The target was a ComF family protein from Corynebacterium poyangense, possibly a single domain of it: MELFVPRWCAGCRQPGSVLCADCQEQLRRIPQRITPRVDPHCPVFSLSPWNGPHREIVLDMKERANRAIRPYAGAVIGSAISYLQARGELPHRLTLVPAPTLPKNARRRGGDHITDICRFSGFPTKVALRHSGVQDSVGLSASQRRTNLSGGIRVYPCLAEISTEVVLVDDVVTTGATLAASTEVLVSGGVRVRAALTLAFA

The starting design was an 80-residue minibinder: DIIEPLIFFIIFFMGMFFKNKKEKKKVKKASKKLRKKSKGYKNIEDLLKEVEKRFKDSEAKKLFKFFIKNFERRLKNFED

Predicted complex (target, then binder):
Amino acid sequence: MELFVPRWCAGCRQPGSVLCADCQEQLRRIPQRITPRVDPHCPVFSLSPWNGPHREIVLDMKERANRAIRPYAGAVIGSAISYLQARGELPHRLTLVPAPTLPKNARRRGGDHITDICRFSGFPTKVALRHSGVQDSVGLSASQRRTNLSGGIRVYPCLAEISTEVVLVDDVVTTGATLAASTEVLVSGGVRVRAALTLAFA
Amino acid sequence: DIIEPLIFFIIFFMGMFFKNKKEKKKVKKASKKLRKKSKGYKNIEDLLKEVEKRFKDSEAKKLFKFFIKNFERRLKNFED
């Protein structure tokens, strides 16, 4: 939302709002079980095929860094989790773990869109995953364990703070490779991954 | 500023728990009404009280109350 540029609907690009009423209604979908090509060894739920407003809000967040749409995406994710809890697919106590983003998308401190979506969902969130190329004071121990899954995904020490089952969250699942690599490192770190949830599947 | 995402969350949450055609029509009608009223509400608490009256299931009401408080807090902090 800028004074210079009018707000355009993230779903259909019509002017006048961040997300117009029609696109809001189209976002109202029940999460469905899907089977990615790469098996992440947990159930994967997704809200939509890669089309319509689900596709458009993901693109808007990724390509235009649209922050204003992130609370809406968070509400969608949070409502989907609540629905799955009511059906008995997810436990009442759970922690969200955002899937790691590429380093250039995570340049800003603490500010990738997947993390924001998780935080807006209303559920406890731990940013427990990172790309192995990030080096810090803990990186020396990470270099000793540099061999990991092909995705280059490692865990942060805050993983030890997780005492509940985990739901892995991402914006879109394609082959499932990132979800599978993320699940594998999380399980190796001692947590149980109950499921993964994405806005869309391609 | 924070009103629109909050209204969206409320309506979306209600829609997830209403499944048949009659309930879907009620959600659609309620969403139009809430959006029109959102401009007239001076404080979010009055809007939240009105929405809570529409939940008959005490478990759904409890979930709503917990999530709406956290969502509101995140919205306020996000804009800072």

The site was a largely helical surface of the target. The binder's first helix laid Phe8, Phe12 and Met16 along target residues that included Leu27, Tyr72, Val76, Ser79 and Tyr83, while its fourth helix covered Pro71 and the stretch from Arg119 to Phe123. Every structure and outcome here was computed, so statements about binding are predictions from a modeled interface, not measurements. Each mutant was made from, and compared with, the best design so far, called the incumbent. Replacements always refer to the binder.

## Mutant 1

M16L with R54I was predicted to be advantageous, and this mutant became the incumbent. In the binder's first helix, Met16 had rested on the target's Ser79, Ala80 and Tyr83; leucine kept Ser79 and reached Arg28 instead of the other two. Position 54, in the third helix, made no lasting contact as either residue. Leucine, being less flexible than methionine, may have been easier to seat, although neither replacement was tested alone.

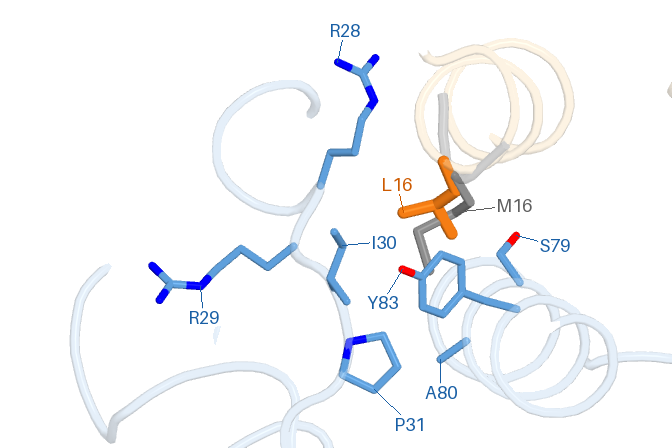
M16L near target Arg28, Ser79, Ala80 and Tyr83, with the old side chain in gray, the new one in orange and target residues in blue. The close-ups each come from a single predicted structure, whose polar contacts are dashed; a bond that most other predictions lack is treated as absent in the text.

## Mutant 2

F9Y and L16I together were expected to reduce affinity greatly. The binder's Phe9 had lain against target Ala75, and Leu16 against Arg28 and Ser79, but the mutant could not be placed reliably. Tyrosine adds a hydroxyl that needs a partner if buried, and isoleucine branches close to the helix backbone; either could have disturbed the fit.

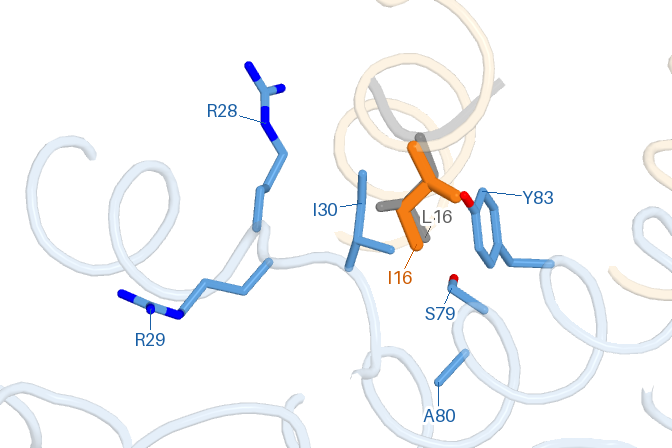
L16I beside the target's Arg28, Ser79 and Tyr83.

## Mutant 3

The pair L16F and F71W was far inferior by the score. Both enlarged an interface side chain: Leu16 had met the target's Arg28 and Ser79, and Phe71, in the fourth helix, its Ala75 and Phe120. No dependable binding mode emerged, perhaps because one or both of the larger rings lacked room.

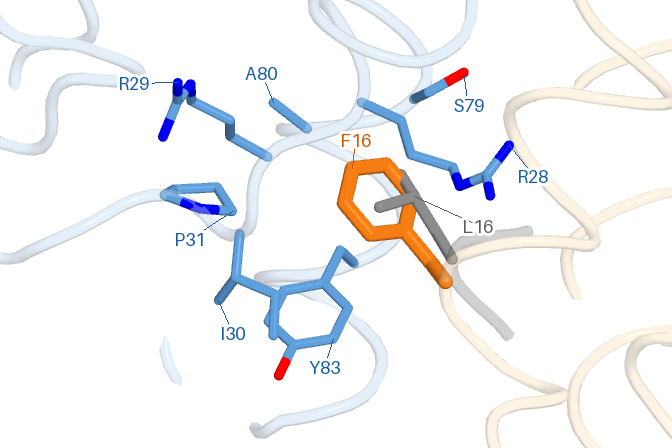
L16F with target Arg28, Ile30, Ser79 and Tyr83.

## Mutant 4

Combining P5N, F71E and L75A was predicted to be severely damaging. The binder's Pro5 had touched target Tyr72, while its Phe71 and Leu75 had shared the ring of Phe120. These nonpolar contacts were entrusted to an amide, a charge and a lone methyl group, which plausibly explains why the complex became uncertain.

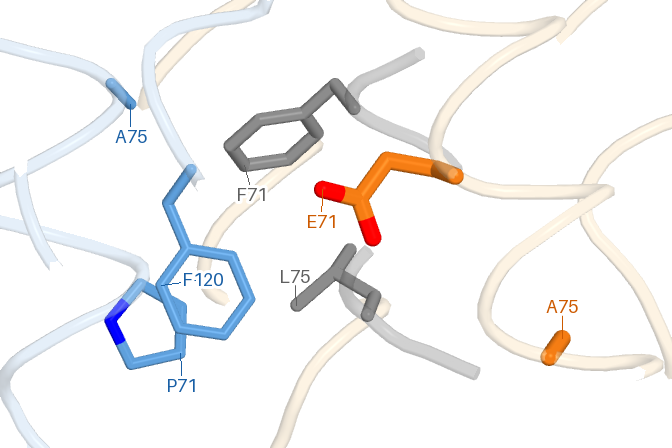
F71E and L75A laid onto the earlier design's pose, near target Pro71, Ala75 and Phe120.

## Mutant 5

F13A, N70S and F71Y gave a mutant inferior by the score. In the incumbent, Phe13 had only grazed the target's Ser79 and Ser82, Asn70 had hydrogen-bonded to the backbone of Gly122, and Phe71 had covered Ala75 and Phe120. Serine may have been too short for that bond, or the tyrosine hydroxyl unwelcome, but without a trustworthy pose the cause stayed open.

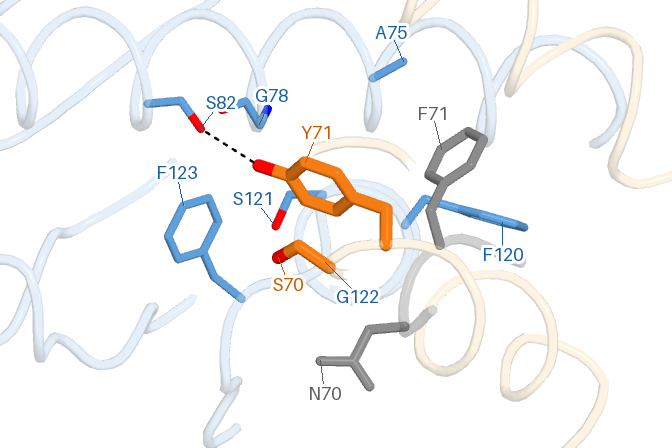
F71Y and N70S among target Ala75, Phe120 and Gly122.

## Mutant 6

A reduction in affinity was expected from E4L, R35Y and F67W. The binder's Glu4 had lain at the fringe of target Tyr72, Arg35 in the second helix had hydrogen-bonded to Gln24, and Phe67 had leaned on Phe123. The mutant's placement was uncertain, and the loss could not be assigned among two removed charges and an enlarged ring.

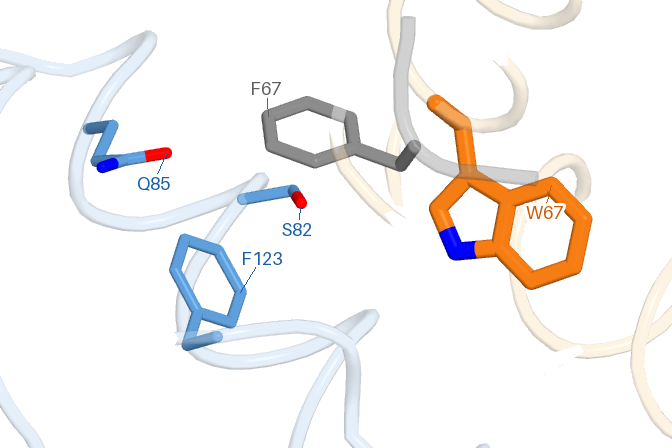
F67W laid onto the earlier design's pose, near target Ser82, Gln85 and Phe123.

## Mutant 7

On its own, L75F was predicted to be highly damaging. The binder's Leu75 had fitted against the target's Pro71 and Phe120, and with phenylalanine there was no longer a convincing pose. Since both side chains are hydrophobic, the likely difficulty was the size and rigid shape of the ring.

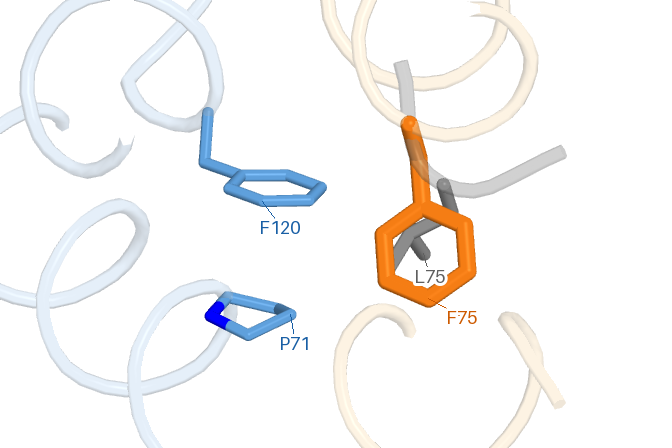
L75F next to target Pro71 and Phe120.

## Mutant 8

F9P with N70L proved far inferior by the score. Phe9 had contacted target Ala75, and Asn70 had bonded to the Gly122 backbone. Proline tends to break a helix when placed within it, and leucine's side chain cannot form hydrogen bonds, so either might account for the failure to find a reliable pose.

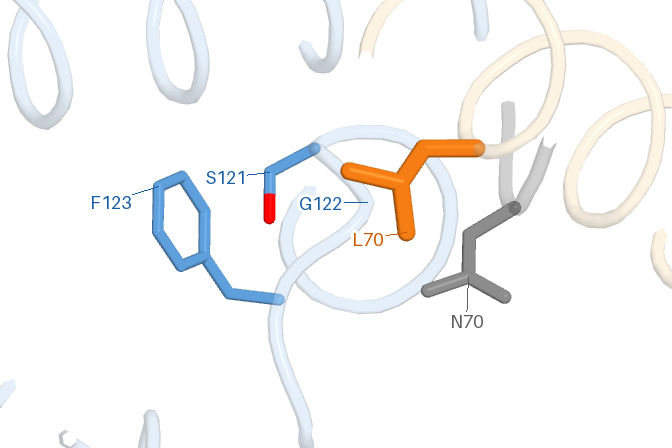
N70L laid onto the earlier design's pose, by target Ser121, Gly122 and Phe123.

## Mutant 9

R74M and N77V were expected to enhance affinity, and the mutant replaced the incumbent. The binder's Arg74 had lain on target Arg119 and Phe120, bringing two positive charges close together. Met74 instead touched Ala75 and Ser121, while Val77 took up Arg119 and Phe120, where Asn77 had made no steady contact. Relief of repulsion and new nonpolar packing may both have contributed.

The binder also shifted. Its Leu16 reached target Tyr83, Phe17 moved from Ser82 to Ala86, Phe66 met Ser82, and Asn70 gave up Gly122 for a hydrogen bond to Ser82.

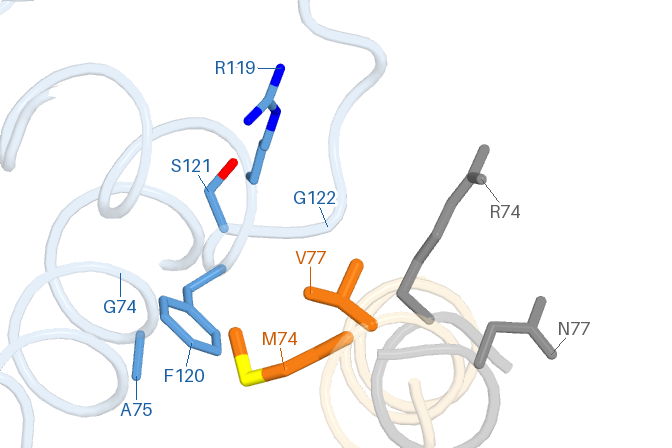
R74M and N77V near target Ala75, Arg119, Phe120 and Ser121, with the old binder laid onto the new pose.

## Mutant 10

The combination of L16M, N70T and R73W was predicted to be damaging. The binder adopted a different pose. Position 16 left the target's Ile30, Ser79 and Tyr83 for Phe120; position 70 traded its bond to Ser82 for one to Arg28; and position 73 moved from Gly122 and Phe123 to Arg28, Arg29 and Ile30. These new contacts apparently did not compensate for the arrangement they displaced.

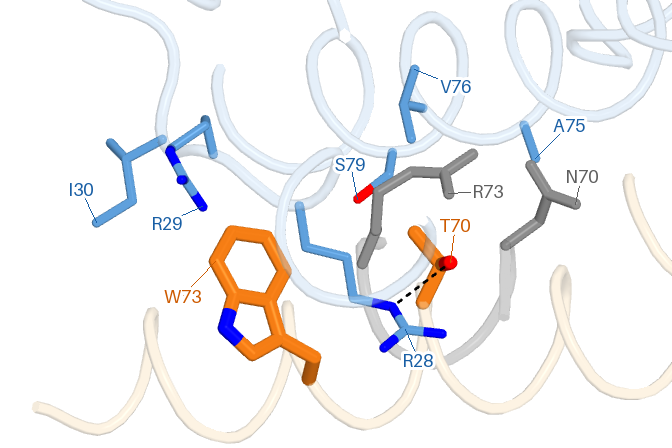
R73W and N70T by target Arg28, Arg29 and Ile30, with the old binder laid onto the new pose.

## Mutant 11

E4L, now made alone, was expected to reduce affinity sharply. The binder's Glu4 had merely brushed target Tyr72, yet the leucine mutant had no dependable pose. So light a contact does not explain the result; the charge itself may have mattered, whether through electrostatics or by stabilizing the start of the helix.

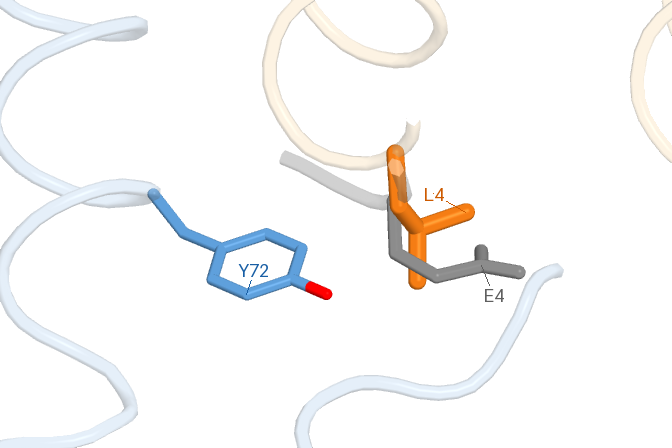
E4L laid onto the earlier design's pose, beside target Tyr72.

## Mutant 12

P5V, F66I and N70Q produced a mutant far superior by the score, which became the incumbent. Val5 kept proline's contacts with the target's Pro71 and Tyr72, and Ile66 only skimmed Ser82 and Ala86, where Phe66 had pressed on Ser82. Gln70 retained asparagine's hydrogen bond to Ser82, added one to the Ser121 backbone and touched Gly78, although Met74 lost Ser121. Glutamine's extra methylene seemed to let it bridge two parts of the site, but its share of the gain was not isolated.

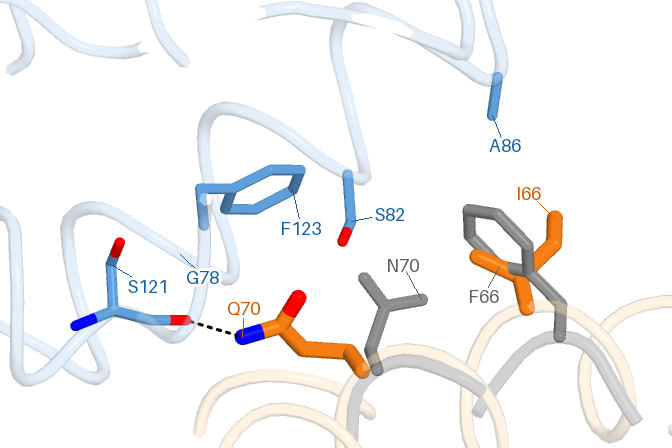
N70Q and F66I with target Gly78, Ser82, Ala86 and Ser121.

## Mutant 13

F8W together with F9Q was predicted to be very damaging. The binder's Phe8 had been enclosed by target Leu19, Gln24, Tyr72, Ala75 and Val76, whereas Phe9 had only lightly touched Ala75 and Ser79. The mutant could not be positioned with confidence. Crowding by tryptophan in so snug a pocket was a plausible cause, though the polar glutamine could not be excluded.

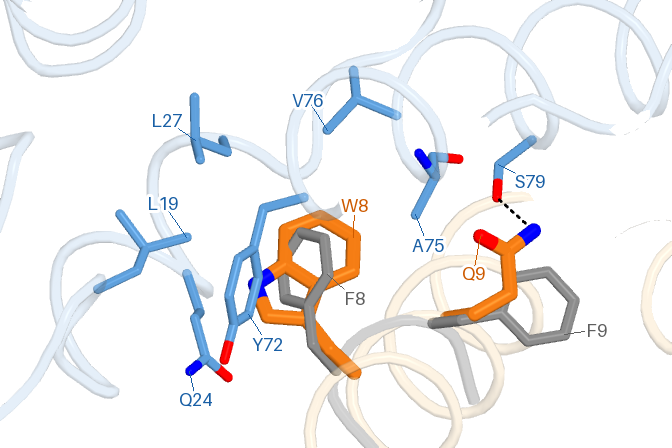
F8W and F9Q against target Leu19, Gln24, Tyr72, Ala75, Val76 and Ser79.

## Mutant 14

Much lower affinity was expected for L16T with Q70S. Thr16 kept only target Tyr83, losing leucine's contacts with Ile30 and Ser79. Ser70 still bonded to Ser82 but no longer reached Gly78 or the Ser121 backbone, and a salt bridge between binder Glu4 and target Arg7 also disappeared. Both new side chains appeared too short to span their neighbors.

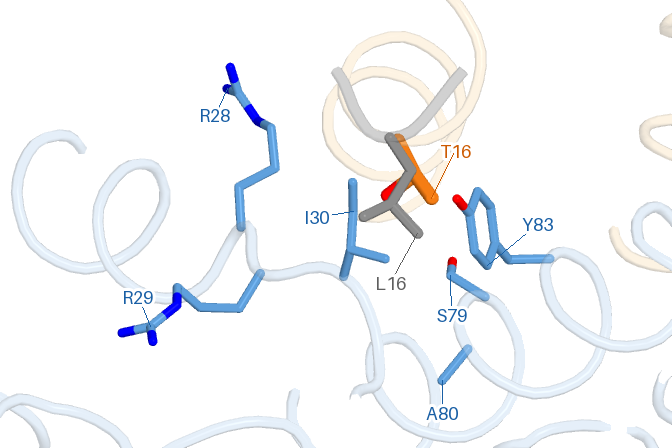
L16T near target Ile30, Ser79 and Tyr83.

## Mutant 15

The single replacement I11E was predicted to be advantageous and was carried forward. At the edge of the first helix's interface, Ile11 had grazed target Arg28, and Glu11 likewise only grazed Arg28 and Gln24. A negative charge may suit the vicinity of an arginine, though no salt bridge was seen. Elsewhere, binder Phe13 gained target Ser82, Met74 gained Pro71, and Gln70 exchanged Gly78 for Phe123, while Arg35 let go of Ala21 and Gln24.

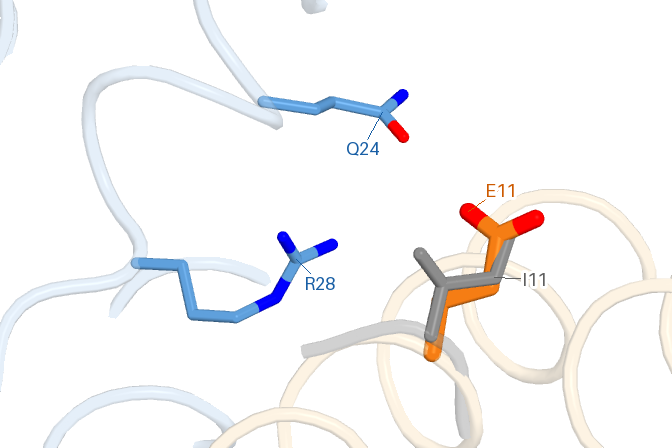
I11E beside target Gln24 and Arg28.

## Mutant 16

With F12Y, M74I and D80G, the mutant was inferior by the score. Tyr12 preserved the contacts with target Leu27, Arg28, Val76 and Ser79 and added a hydrogen bond to the Leu27 backbone. Ile74 kept Phe120 but exchanged Pro71 and Ala75 for Ser121 and Gly122, and Gly80 forfeited the salt bridge from the binder's terminal Asp80 to Arg119. These losses may have outweighed the new bonds, which included two from Gln70 to the target backbone.

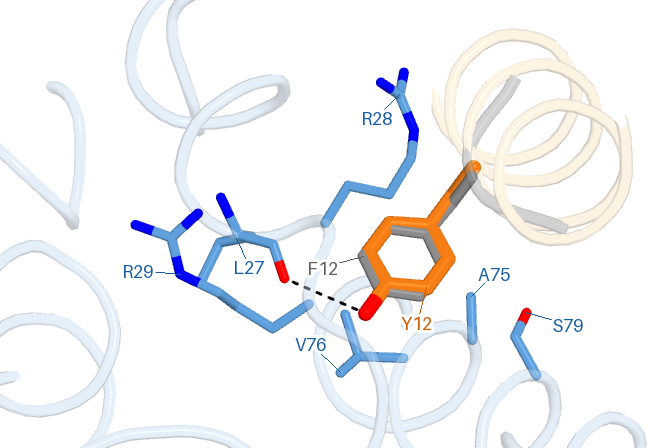
F12Y among target Leu27, Arg28, Val76 and Ser79.

## Mutant 17

G15V was expected to reduce affinity substantially. Valine pressed on target Arg28, which glycine had hardly touched. Binder Glu11 gained a salt bridge to that arginine and Arg35 regained its bond to Gln24, but Arg35 also came close to the like charge of Arg28. Meanwhile Phe8, Phe9 and Phe13 lost target Leu19, Ala75 and Ser79, respectively, suggesting that the added bulk had pried the first helix from its seat.

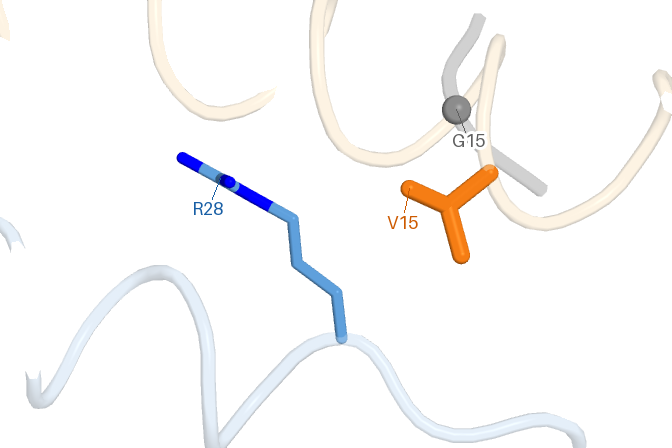
G15V next to target Arg28.

## The resulting design

Mutant 15 was the best overall, far superior to the start by the score and with a confidently modeled interface. It carried P5V, I11E, M16L, R54I, F66I, N70Q, R74M and N77V.

Its sequence was: DIIEVLIFFIEFFMGLFFKNKKEKKKVKKASKKLRKKSKGYKNIEDLLKEVEKIFKDSEAKKLFKIFIKQFERMLKVFED

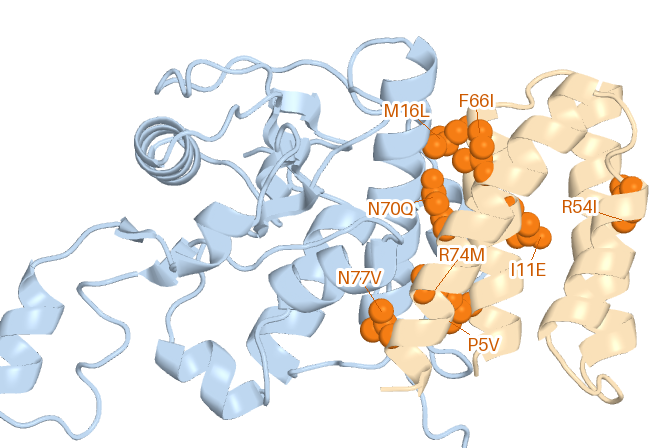
The final complex, with the target in pale blue, the binder in pale orange and side chains that differ from the start as orange spheres.

The predictions favored two helices presenting closely fitted nonpolar side chains. On the binder's first helix, Phe8 filled the pocket around target Tyr72 and Val76, Phe12 covered Leu27, Arg28, Val76 and Ser79, and Leu16 spanned Ile30, Ser79 and Tyr83, with Val5, Phe9, Phe13 and Phe17 extending the surface. Glycine was preferred to valine at position 15, and glutamate to a hydrophobic residue at positions 4 and 11.

On the fourth helix, the models favored Met74, Val77 and Phe78 around the target's Phe120, and a long polar side chain, Gln70, bonding to Ser82. Binder Arg73 bonded to the Gly122 backbone, and the terminal Asp80 paired with Arg119. Most of these preferences came from combined replacements and were correspondingly less certain.

The clearest things to avoid, each predicted from a single replacement, were leucine at binder position 4, valine at position 15 and, in the earlier pose, phenylalanine at position 75. More tentatively, the predictions argued against larger rings at position 8, shorter side chains at positions 16 and 70, and a positive charge at position 74 facing the target's Arg119.